User: The target is a DUF1273 family protein from Bacteroidaceae.

Target sequence: MAVALTGHRFIPYDKVPSLRQALRTVILEHYNRGIRIFYCGMAMGFDLLAAETALSMKEVYSDITLVAAVPYCGQCEKFTPYNKERYRNALTKADEVVILNESYVDGCFLQRNDYMLSCSACLIAYFDGVPKGGTYYTFKRARQRGMSIVNLF

Starting minibinder: MKYYYVIAQLKNGEIVLSRLLEEEYEELIEKYGFKPGNIESITEAEFEEEKKNGYEEIKYEELKKEIEEIFEDYLK

The two are predicted to dock like this:
């Protein structure tokens, strides 16, 4: 049993602390139900915040397992220096790094998202409800799979 | 001509795409940097995918105006 984490690239600055606390609460709720494995797509924004939150919780809950699902080796190529540092730090600390493609392939982001959903029973999302973008697509596919969803938006 | 591709969140929460000339990208980044985190560079492939997923593309002049407003609020 695992949980997939997905969300928008942007979090308003003033909402980051409350979202981090909500992430901590919801991760702990799943942990208390016996979940140990959390899948993260490692994108900017929500994904990095969620990965960092799970990793910080490992200090107390040492069997929390973070699996980084990377669509291709160059995922962080265009990240800012700050987000590259966060990305590399989270990958170093992740329990498993699954690299789906050595180089960019059309559809690799969808492949990565479907991989995470296929391994998971639940989705923790940060989705604004607007039917646009990759987060909407992943949210819709989770619903189609009959997964339980907690939306932290 | 070399293009830079960005994704940005506007003040109203709307997420948009923009294709920038190198000089436009450099002007925007030099003046405002990546703080408060409302604009991010993406690959051409990511740009095309997000456009197919429904995000709208806007021109540099419109993006610049939006980013200037956000940055002014950030400094307050």
């Amino acid at each position: 049993m695992a949980v997939a984490l997905t969300g928008h690239r942007f979090i308003p600055y003033d909402k980051v602390p409350s979202l981090r606390q909500a992430l901590r609460t919801v991760i702990l709720e799943h942990y208390n139900r016996g979940i140990r494995i959390f899948y993260c797509g490692m994108a900017m924004g929500f994904d990095l915040l969620a990965a960092e939150t799970a990793l910080s919780m490992k200090e107390v809950y040492s069997d929390i397992t973070l699996v980084a699902a990377v669509p291709y080796c160059g995922q962080c190529e265009k990240f800012t220096p700050y987000n590259k540092e966060r990305y590399r730090n989270a990958l170093t600390k992740a329990d498993e790094v699954v690299i789906l493609n050595e180089s960019y392939v059309d559809g690799c982001f969808l492949q990565r998202n479907d991989y995470m959903l296929s391994c998971s029973a639940c989705l923790i999302a940060y989705f604004d409800g607007v039917p646009k973008g990759g987060t909407y697509y992943t949210f819709k596919r989770a619903r189609q799979r009959g997964m339980s969803i907690v939306n932290l938006f | 001509m070399k293009y830079y591709y960005v994704i940005a969140q506007l003040k109203n929460g709307e997420i948009v795409l923009s294709r920038l000339l190198e000089e436009e990208y450099e002007e925007l980044i030099e003046k405002y940097g990546f703080k408060p985190g409302n604009i991010e560079s993406i690959t051409e492939a990511e740009f095309e995918e997000e456009k197919k997923n429904g995000y709208e593309e806007i021109k540099y002049e419109e993006l610049k105006k939006e980013i200037e407003e956000i940055f002014e609020d950030y400094l307050k």

Reply: All structures and effects on binding here are computed estimates, untested by experiment.

User: Take E to V at position 49 and Y to E at position 55 of the binder. E49 grazes the target's F109, and Y55 rests on its K132 and G133. Is it true that predicted binding would be unaffected?

Reply: No, it would drop sharply, and the starting design remains the parent. The variant has no reliable placement on the target. Losing the broad tyrosine ring may matter, though either mutation could be responsible.

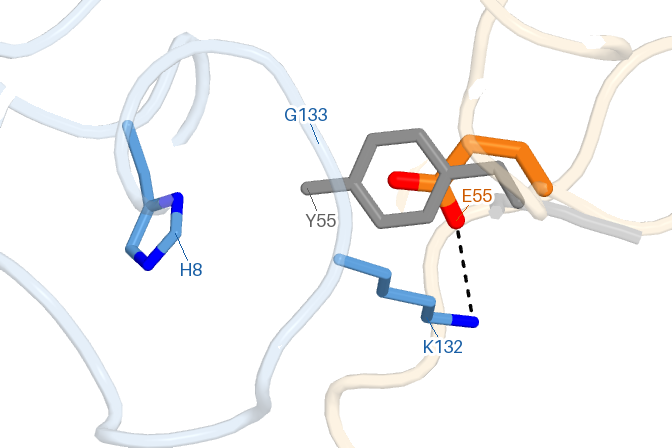
Y to E at position 55 near the target's H8, K132 and G133, with the old side chain gray, the new one orange and target residues blue. Throughout, dashed lines are the polar contacts of just the one model drawn; some don't hold up in repeat predictions, and the text doesn't count them.

User: Next are I to V at position 39 and I to L at position 42. I39 brushes the target's F10, and I42 its R9, M44 and K78. True or false: these would favor predicted binding.

Reply: False; they would strongly disfavor it. L42 settles against the target's R9, but the binder's I7 and I15 lose F10, and I7 also loses R9. Even conservative swaps seem able to disturb neighboring hydrophobic contacts.

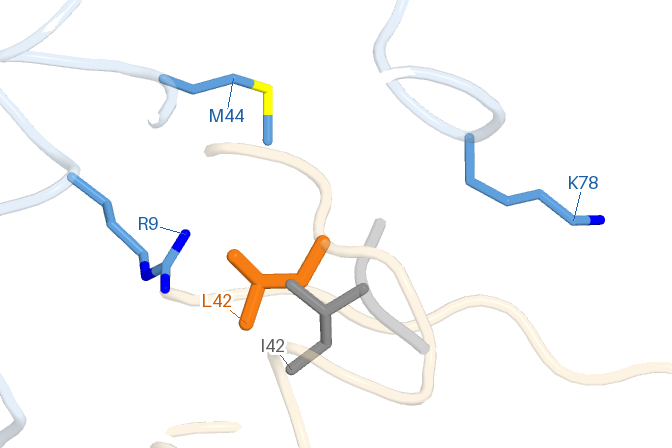
I to L at position 42, with the target's R9, M44 and K78.

User: Consider T to N at position 43 and E to L at position 56. T43 lightly touches the target's Y72, E77 and K78, and E56 its K132. Is this variant predicted to bind less or more avidly than the parent?

Reply: Less avidly. N43 hydrogen-bonds to the target's Y72 and leans on K78, while L56 finds no lasting partner. Removing an acid near K132 may cost more than the new bond provides.

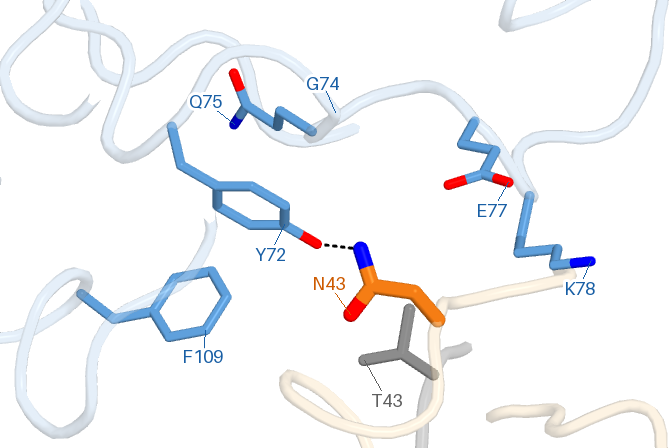
T to N at position 43, with the target's Y72, E77, K78 and F109.

User: In the second helix, E46 and E50 both form salt bridges with the target's R9. E46 also meets its F109, and E50 hydrogen-bonds to its G134 backbone. Would E to L at position 46 with E to Q at position 50 be a predicted step backward?

Reply: Yes, modelled binding worsens greatly, and no dependable complex emerges. Both replacements are neutral, so the arginine probably loses the charge pairing that anchors this helix.

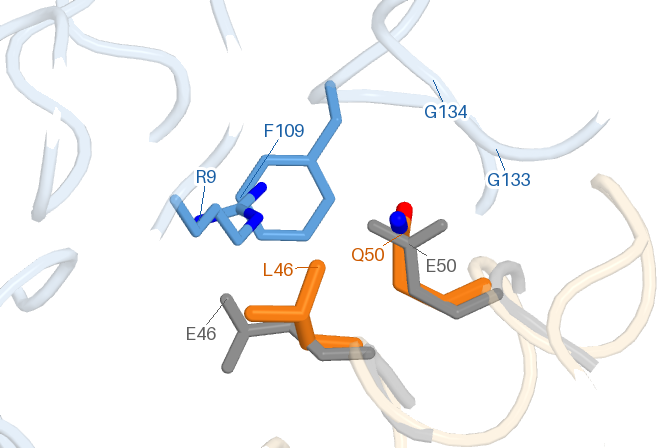
E to L at position 46 and E to Q at position 50, with the target's R9, F109 and G134.

User: Loop residue F34 lies against the target's T80, while E48 has no stable target contact. Does F to E at position 34 with E to K at position 48 help or hurt predicted binding?

Reply: It helps, and this variant becomes the parent. E34 contacts the target's T80 and Y82 and hydrogen-bonds to the Y82 backbone, while the binder's E40 loses its bond to the target's N83. K48 stays uninvolved. A carboxylate can accept a backbone hydrogen bond where phenylalanine cannot, a plausible but not isolated cause.

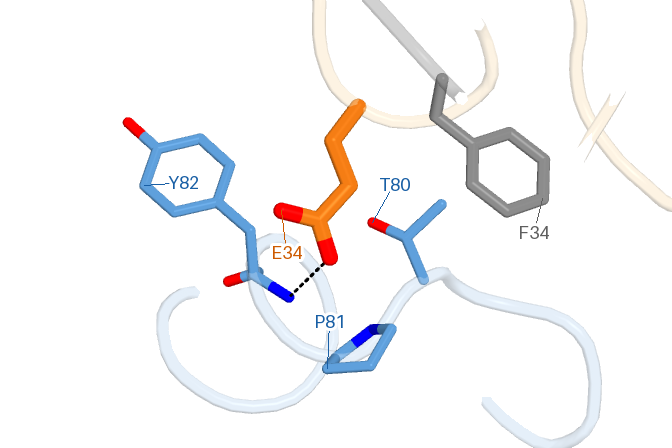
F to E at position 34, with the target's T80, P81 and Y82.

User: Now take G to N at position 37 and E to L at position 50. G37 skims the target's F10, and E50 pairs with its R9. Is it true that predicted binding would stay the same?

Reply: No, it would fall steeply, leaving the binder's placement uncertain. Leucine cannot form the salt bridge, and the loop may also need glycine's flexibility.

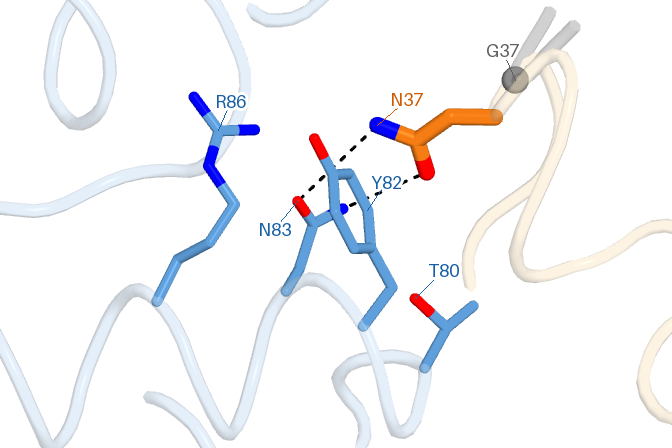
G to N at position 37, with the target's T80, Y82, N83 and R86.

User: I39 just reaches the target's F10, and Y55 covers its K132 and G133. True or false: I to A at position 39 with Y to L at position 55 would favor predicted binding.

Reply: False; it would be much weaker. Both new residues keep those contacts, but the binder shifts. Its E14 gains a salt bridge with the target's K132, while its I7, I15 and E34 lose the target's R9, F10 and Y82, respectively. The smaller side chains may support the original orientation poorly.

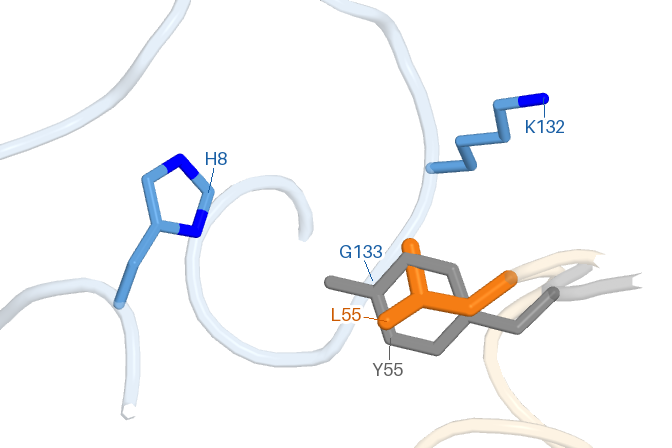
Y to L at position 55, with the target's H8, K132 and G133.

User: The binder's Q9 sits against the target's F10, and I42 grazes its R9 and K78. With Q to H at position 9 and I to F at position 42, is binding predicted to be less or more avid?

Reply: Far less avid, with no trustworthy bound arrangement. Rigid rings may fit badly at these sites, though there are no contacts to confirm that.

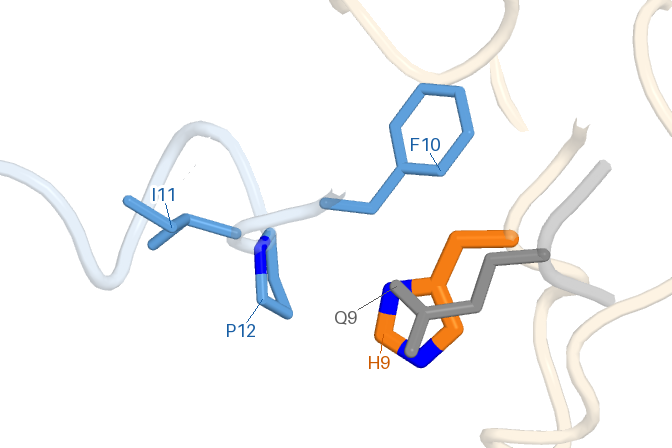
Q to H at position 9, with the target's F10, I11 and P12.

User: I7 presses on the target's R9 and F10, and T43 on its K78. Would I to V at position 7 with T to S at position 43 set predicted binding back?

Reply: Yes, considerably. V7 keeps the target's F10 but loses R9, and S43 only brushes Y72 and K78. Each mutation removes a methyl group, which probably loosens the fit despite new hydrogen bonds elsewhere.

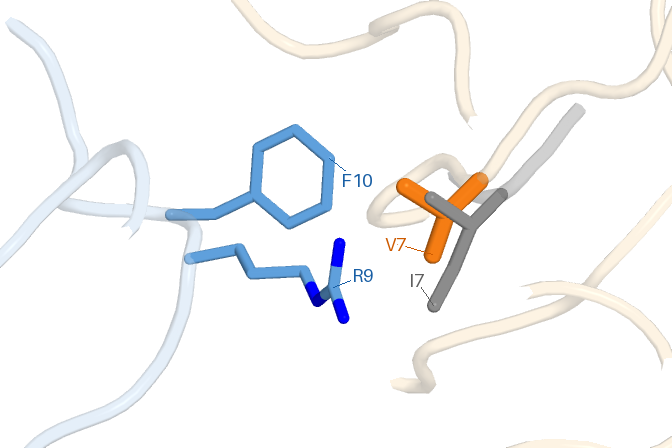
I to V at position 7, with the target's R9 and F10.

User: Q9 contacts the target's F10, while the binder's D73 has no regular partner on the target. Does Q to G at position 9 with D to Y at position 73 help or hurt in the predictions?

Reply: It hurts badly. G9 hardly reaches the target's F10, and Y73 adds no lasting contact. Glycine likely uncovers the ring and may destabilize the binder's first strand.

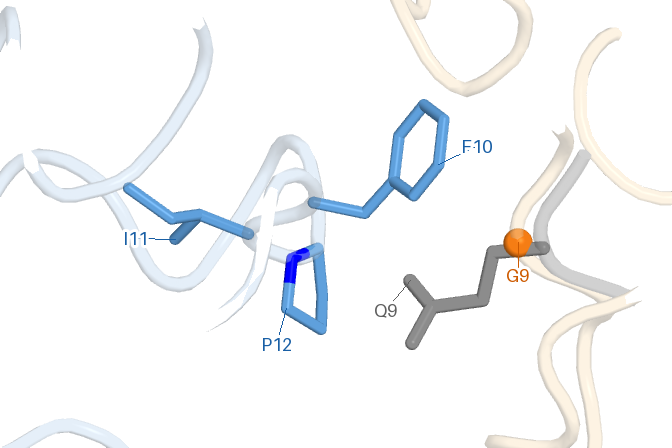
Q to G at position 9, with the target's F10, I11 and P12.

User: In this parent, E49 skims the target's L110, and Y55 lies over its K132 and G133. Is it true that E to V at position 49 with Y to T at position 55 would leave predicted binding unchanged?

Reply: No, it would drop heavily, with no convincing complex. Every replacement of Y55 so far fares poorly, suggesting that the ring matters. However, the E and T versions both come with V49, which could itself unsettle the helix.

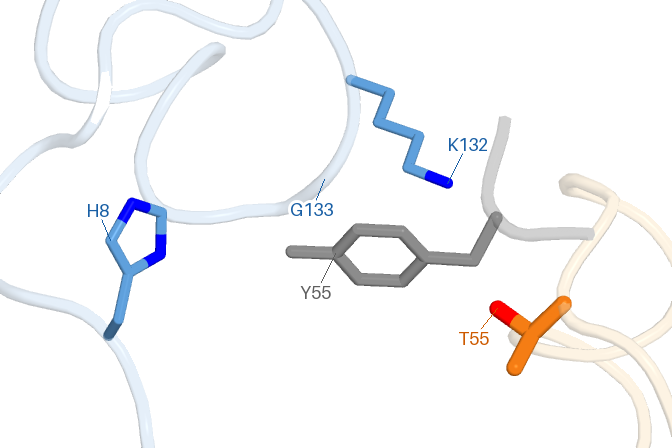
Y to T at position 55, with the target's H8, K132 and G133.

User: E34 touches the target's T80 and Y82 and bonds to the Y82 backbone, while E49 grazes its L110. True or false: E to K at position 34 with E to R at position 49 would favor predicted binding.

Reply: False; it would suffer greatly. K34 loses its hold on the target. R49 reaches the target's F109 but brings a positive charge close to R9, so repulsion probably compounds the lost hydrogen bond.

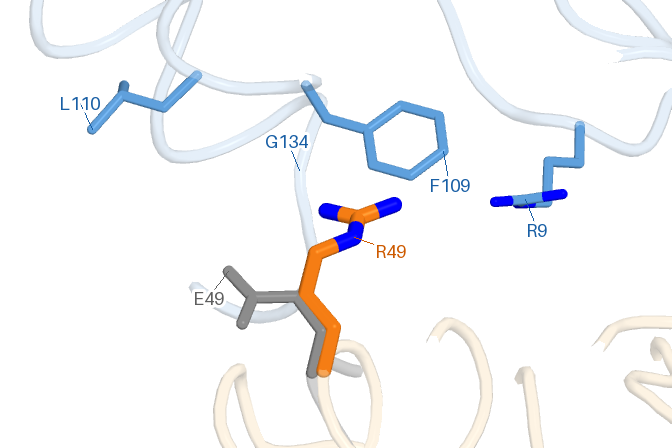
E to R at position 49, with the target's R9, F109, L110 and G134.

User: What about E to F at position 34 and T to S at position 43? E34 holds the target's T80 and Y82, and T43 meets its K78. Is predicted binding less or more avid?

Reply: Much less avid. S43 still meets the target's K78, but the restored F34 has no steady contact. That fits a preference for glutamate at 34, although S43 appears in another poor variant and may share the blame.

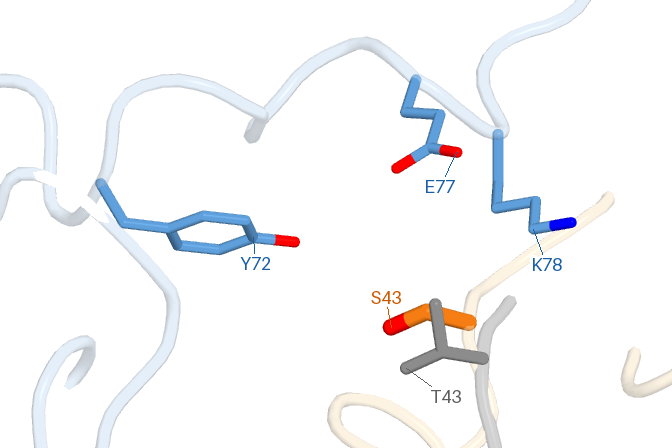
T to S at position 43, with the target's Y72, E77 and K78.

User: I7 rests on the target's R9 and F10, while E40 forms a salt bridge with that R9 and touches F10 and M44. Would I to P at position 7 with E to D at position 40 be a predicted step backward?

Reply: Yes, a large one. The binder shifts, P7 retains only the target's F10, and D40 trades the old contacts for a hydrogen bond to N83. Proline probably distorts the strand, and aspartate may suit the nonpolar patch poorly.

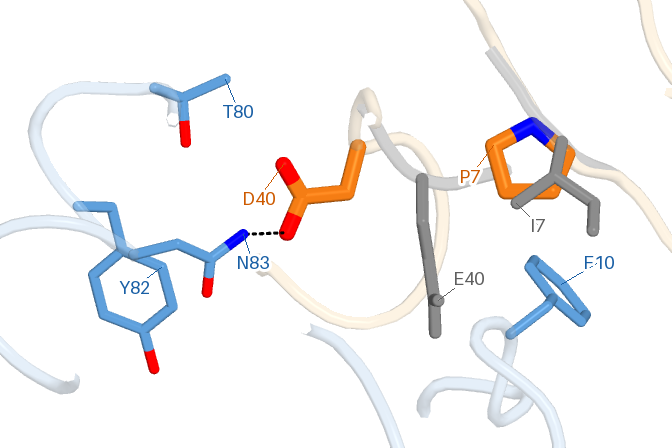
E to D at position 40 and I to P at position 7, with the old binder laid onto the new pose beside the target's F10, T80, Y82 and N83.

User: Take I to F at position 7 and E to K at position 46. I7 contacts the target's R9 and F10, and E46 pairs with R9 and touches F109. Does this help or hurt predicted binding?

Reply: It hurts severely, and no credible placement is found. Lysine presumably turns attraction to the target's R9 into repulsion, while phenylalanine may crowd F10.

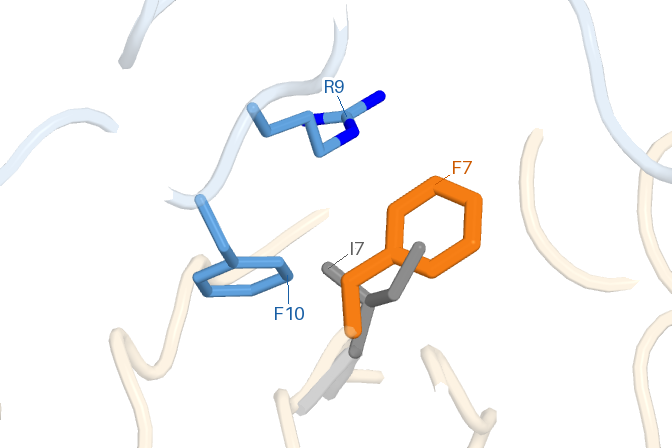
I to F at position 7 near the target's R9 and F10, with the variant laid onto the parent's pose.

User: A8 brushes the target's F10, and E34 engages its T80 and Y82. Is it true that A to S at position 8 with E to L at position 34 would leave predicted binding unaffected?

Reply: No, it would drop. S8 keeps the faint contact, while L34 disengages from the target. Leucine cannot accept the backbone hydrogen bond, which may explain the loss.

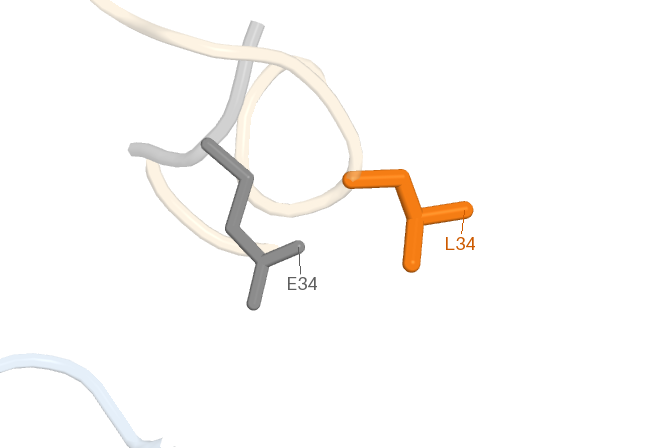
E to L at position 34, with the old binder laid onto the new pose and no target residue near enough to draw.

User: E40 pairs with the target's R9 and lies against F10 and M44, and A45 rests on its Y104. True or false: E to A at position 40 with A to G at position 45 would favor predicted binding.

Reply: True, and this variant becomes the parent. A40 gives up the salt bridge but keeps the target's F10 and M44, while G45 only skims Y104. The binder's T43, E49 and E50 gain close contact with the target's E77, F109 and R9, respectively, though E34 slips off Y82. Smaller side chains may let the surfaces settle together, but neither mutation can be credited alone.

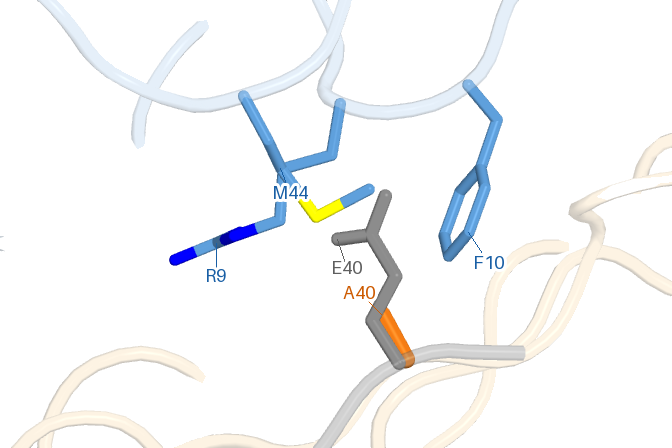
E to A at position 40, with the target's R9, F10 and M44.

User: E14 grazes the target's K132, while E50 lies along its R9, forms a salt bridge there and bonds to its G134 backbone. With E to N at position 14 and E to D at position 50, is predicted binding less or more avid?

Reply: Far less avid, without a reliable complex. Aspartate keeps the charge but may be too short to reach both partners. N14 also removes an acid near the target's K132.

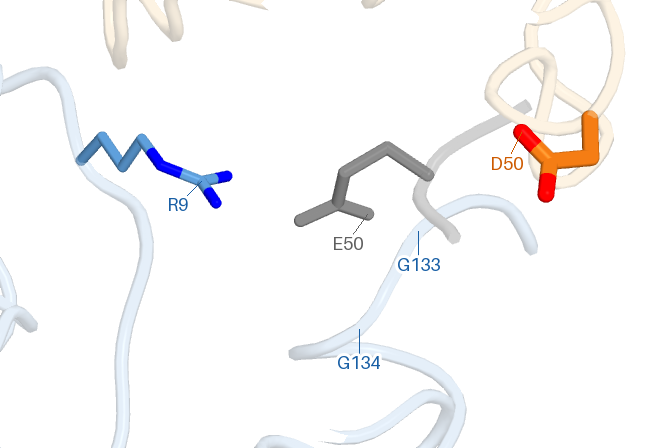
E to D at position 50 near the target's R9, G133 and G134, with the variant laid onto the parent's pose.

User: Which design comes out best, and what does this target want from a binder?

Reply: The best carries F to E at position 34, E to A at position 40, A to G at position 45 and E to K at position 48. It is predicted to bind far better than the starting design, with a confidently modelled interface.

Final sequence: MKYYYVIAQLKNGEIVLSRLLEEEYEELIEKYGEKPGNIASITEGEFKEEKKNGYEEIKYEELKKEIEEIFEDYLK

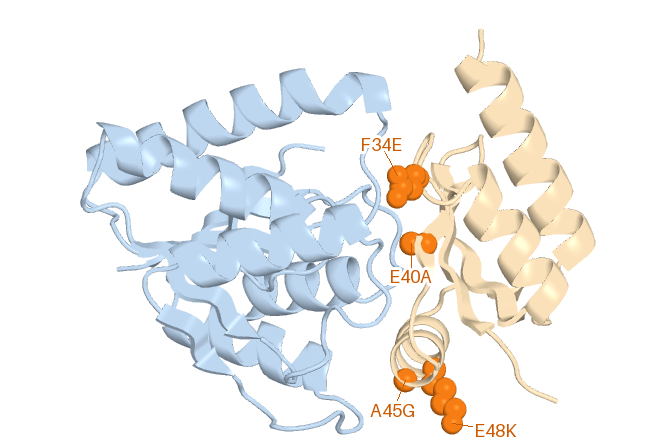
The whole final complex, with the target pale blue, the binder pale orange and side chains that differ from the start as orange spheres.

The predictions favor a binder built around the target's R9 and F10, though paired mutations make each individual preference an inference. Glutamates at binder positions 46 and 50 pair with R9, and the one at 50 also reaches the target's G134 backbone. Around F10, the binder does best with isoleucine at 7, glutamine at 9 and a small, nonpolar alanine at 40, which also meets the target's M44.

At the edges, the binder's S41 and T43 lie against the target's K78, E49 meets the target's F109 and L110, and N53 and the Y55 ring cover the target's K132 and G133 loop. Glutamate looks preferable at binder position 34, although its contact with the target's Y82 does not fully persist.

The predictions argue against placing positive charge near the target's R9, neutralizing or shortening the glutamates at 46 and 50, replacing the binder's Y55, or reshaping its isoleucines at 7, 39 and 42, even conservatively.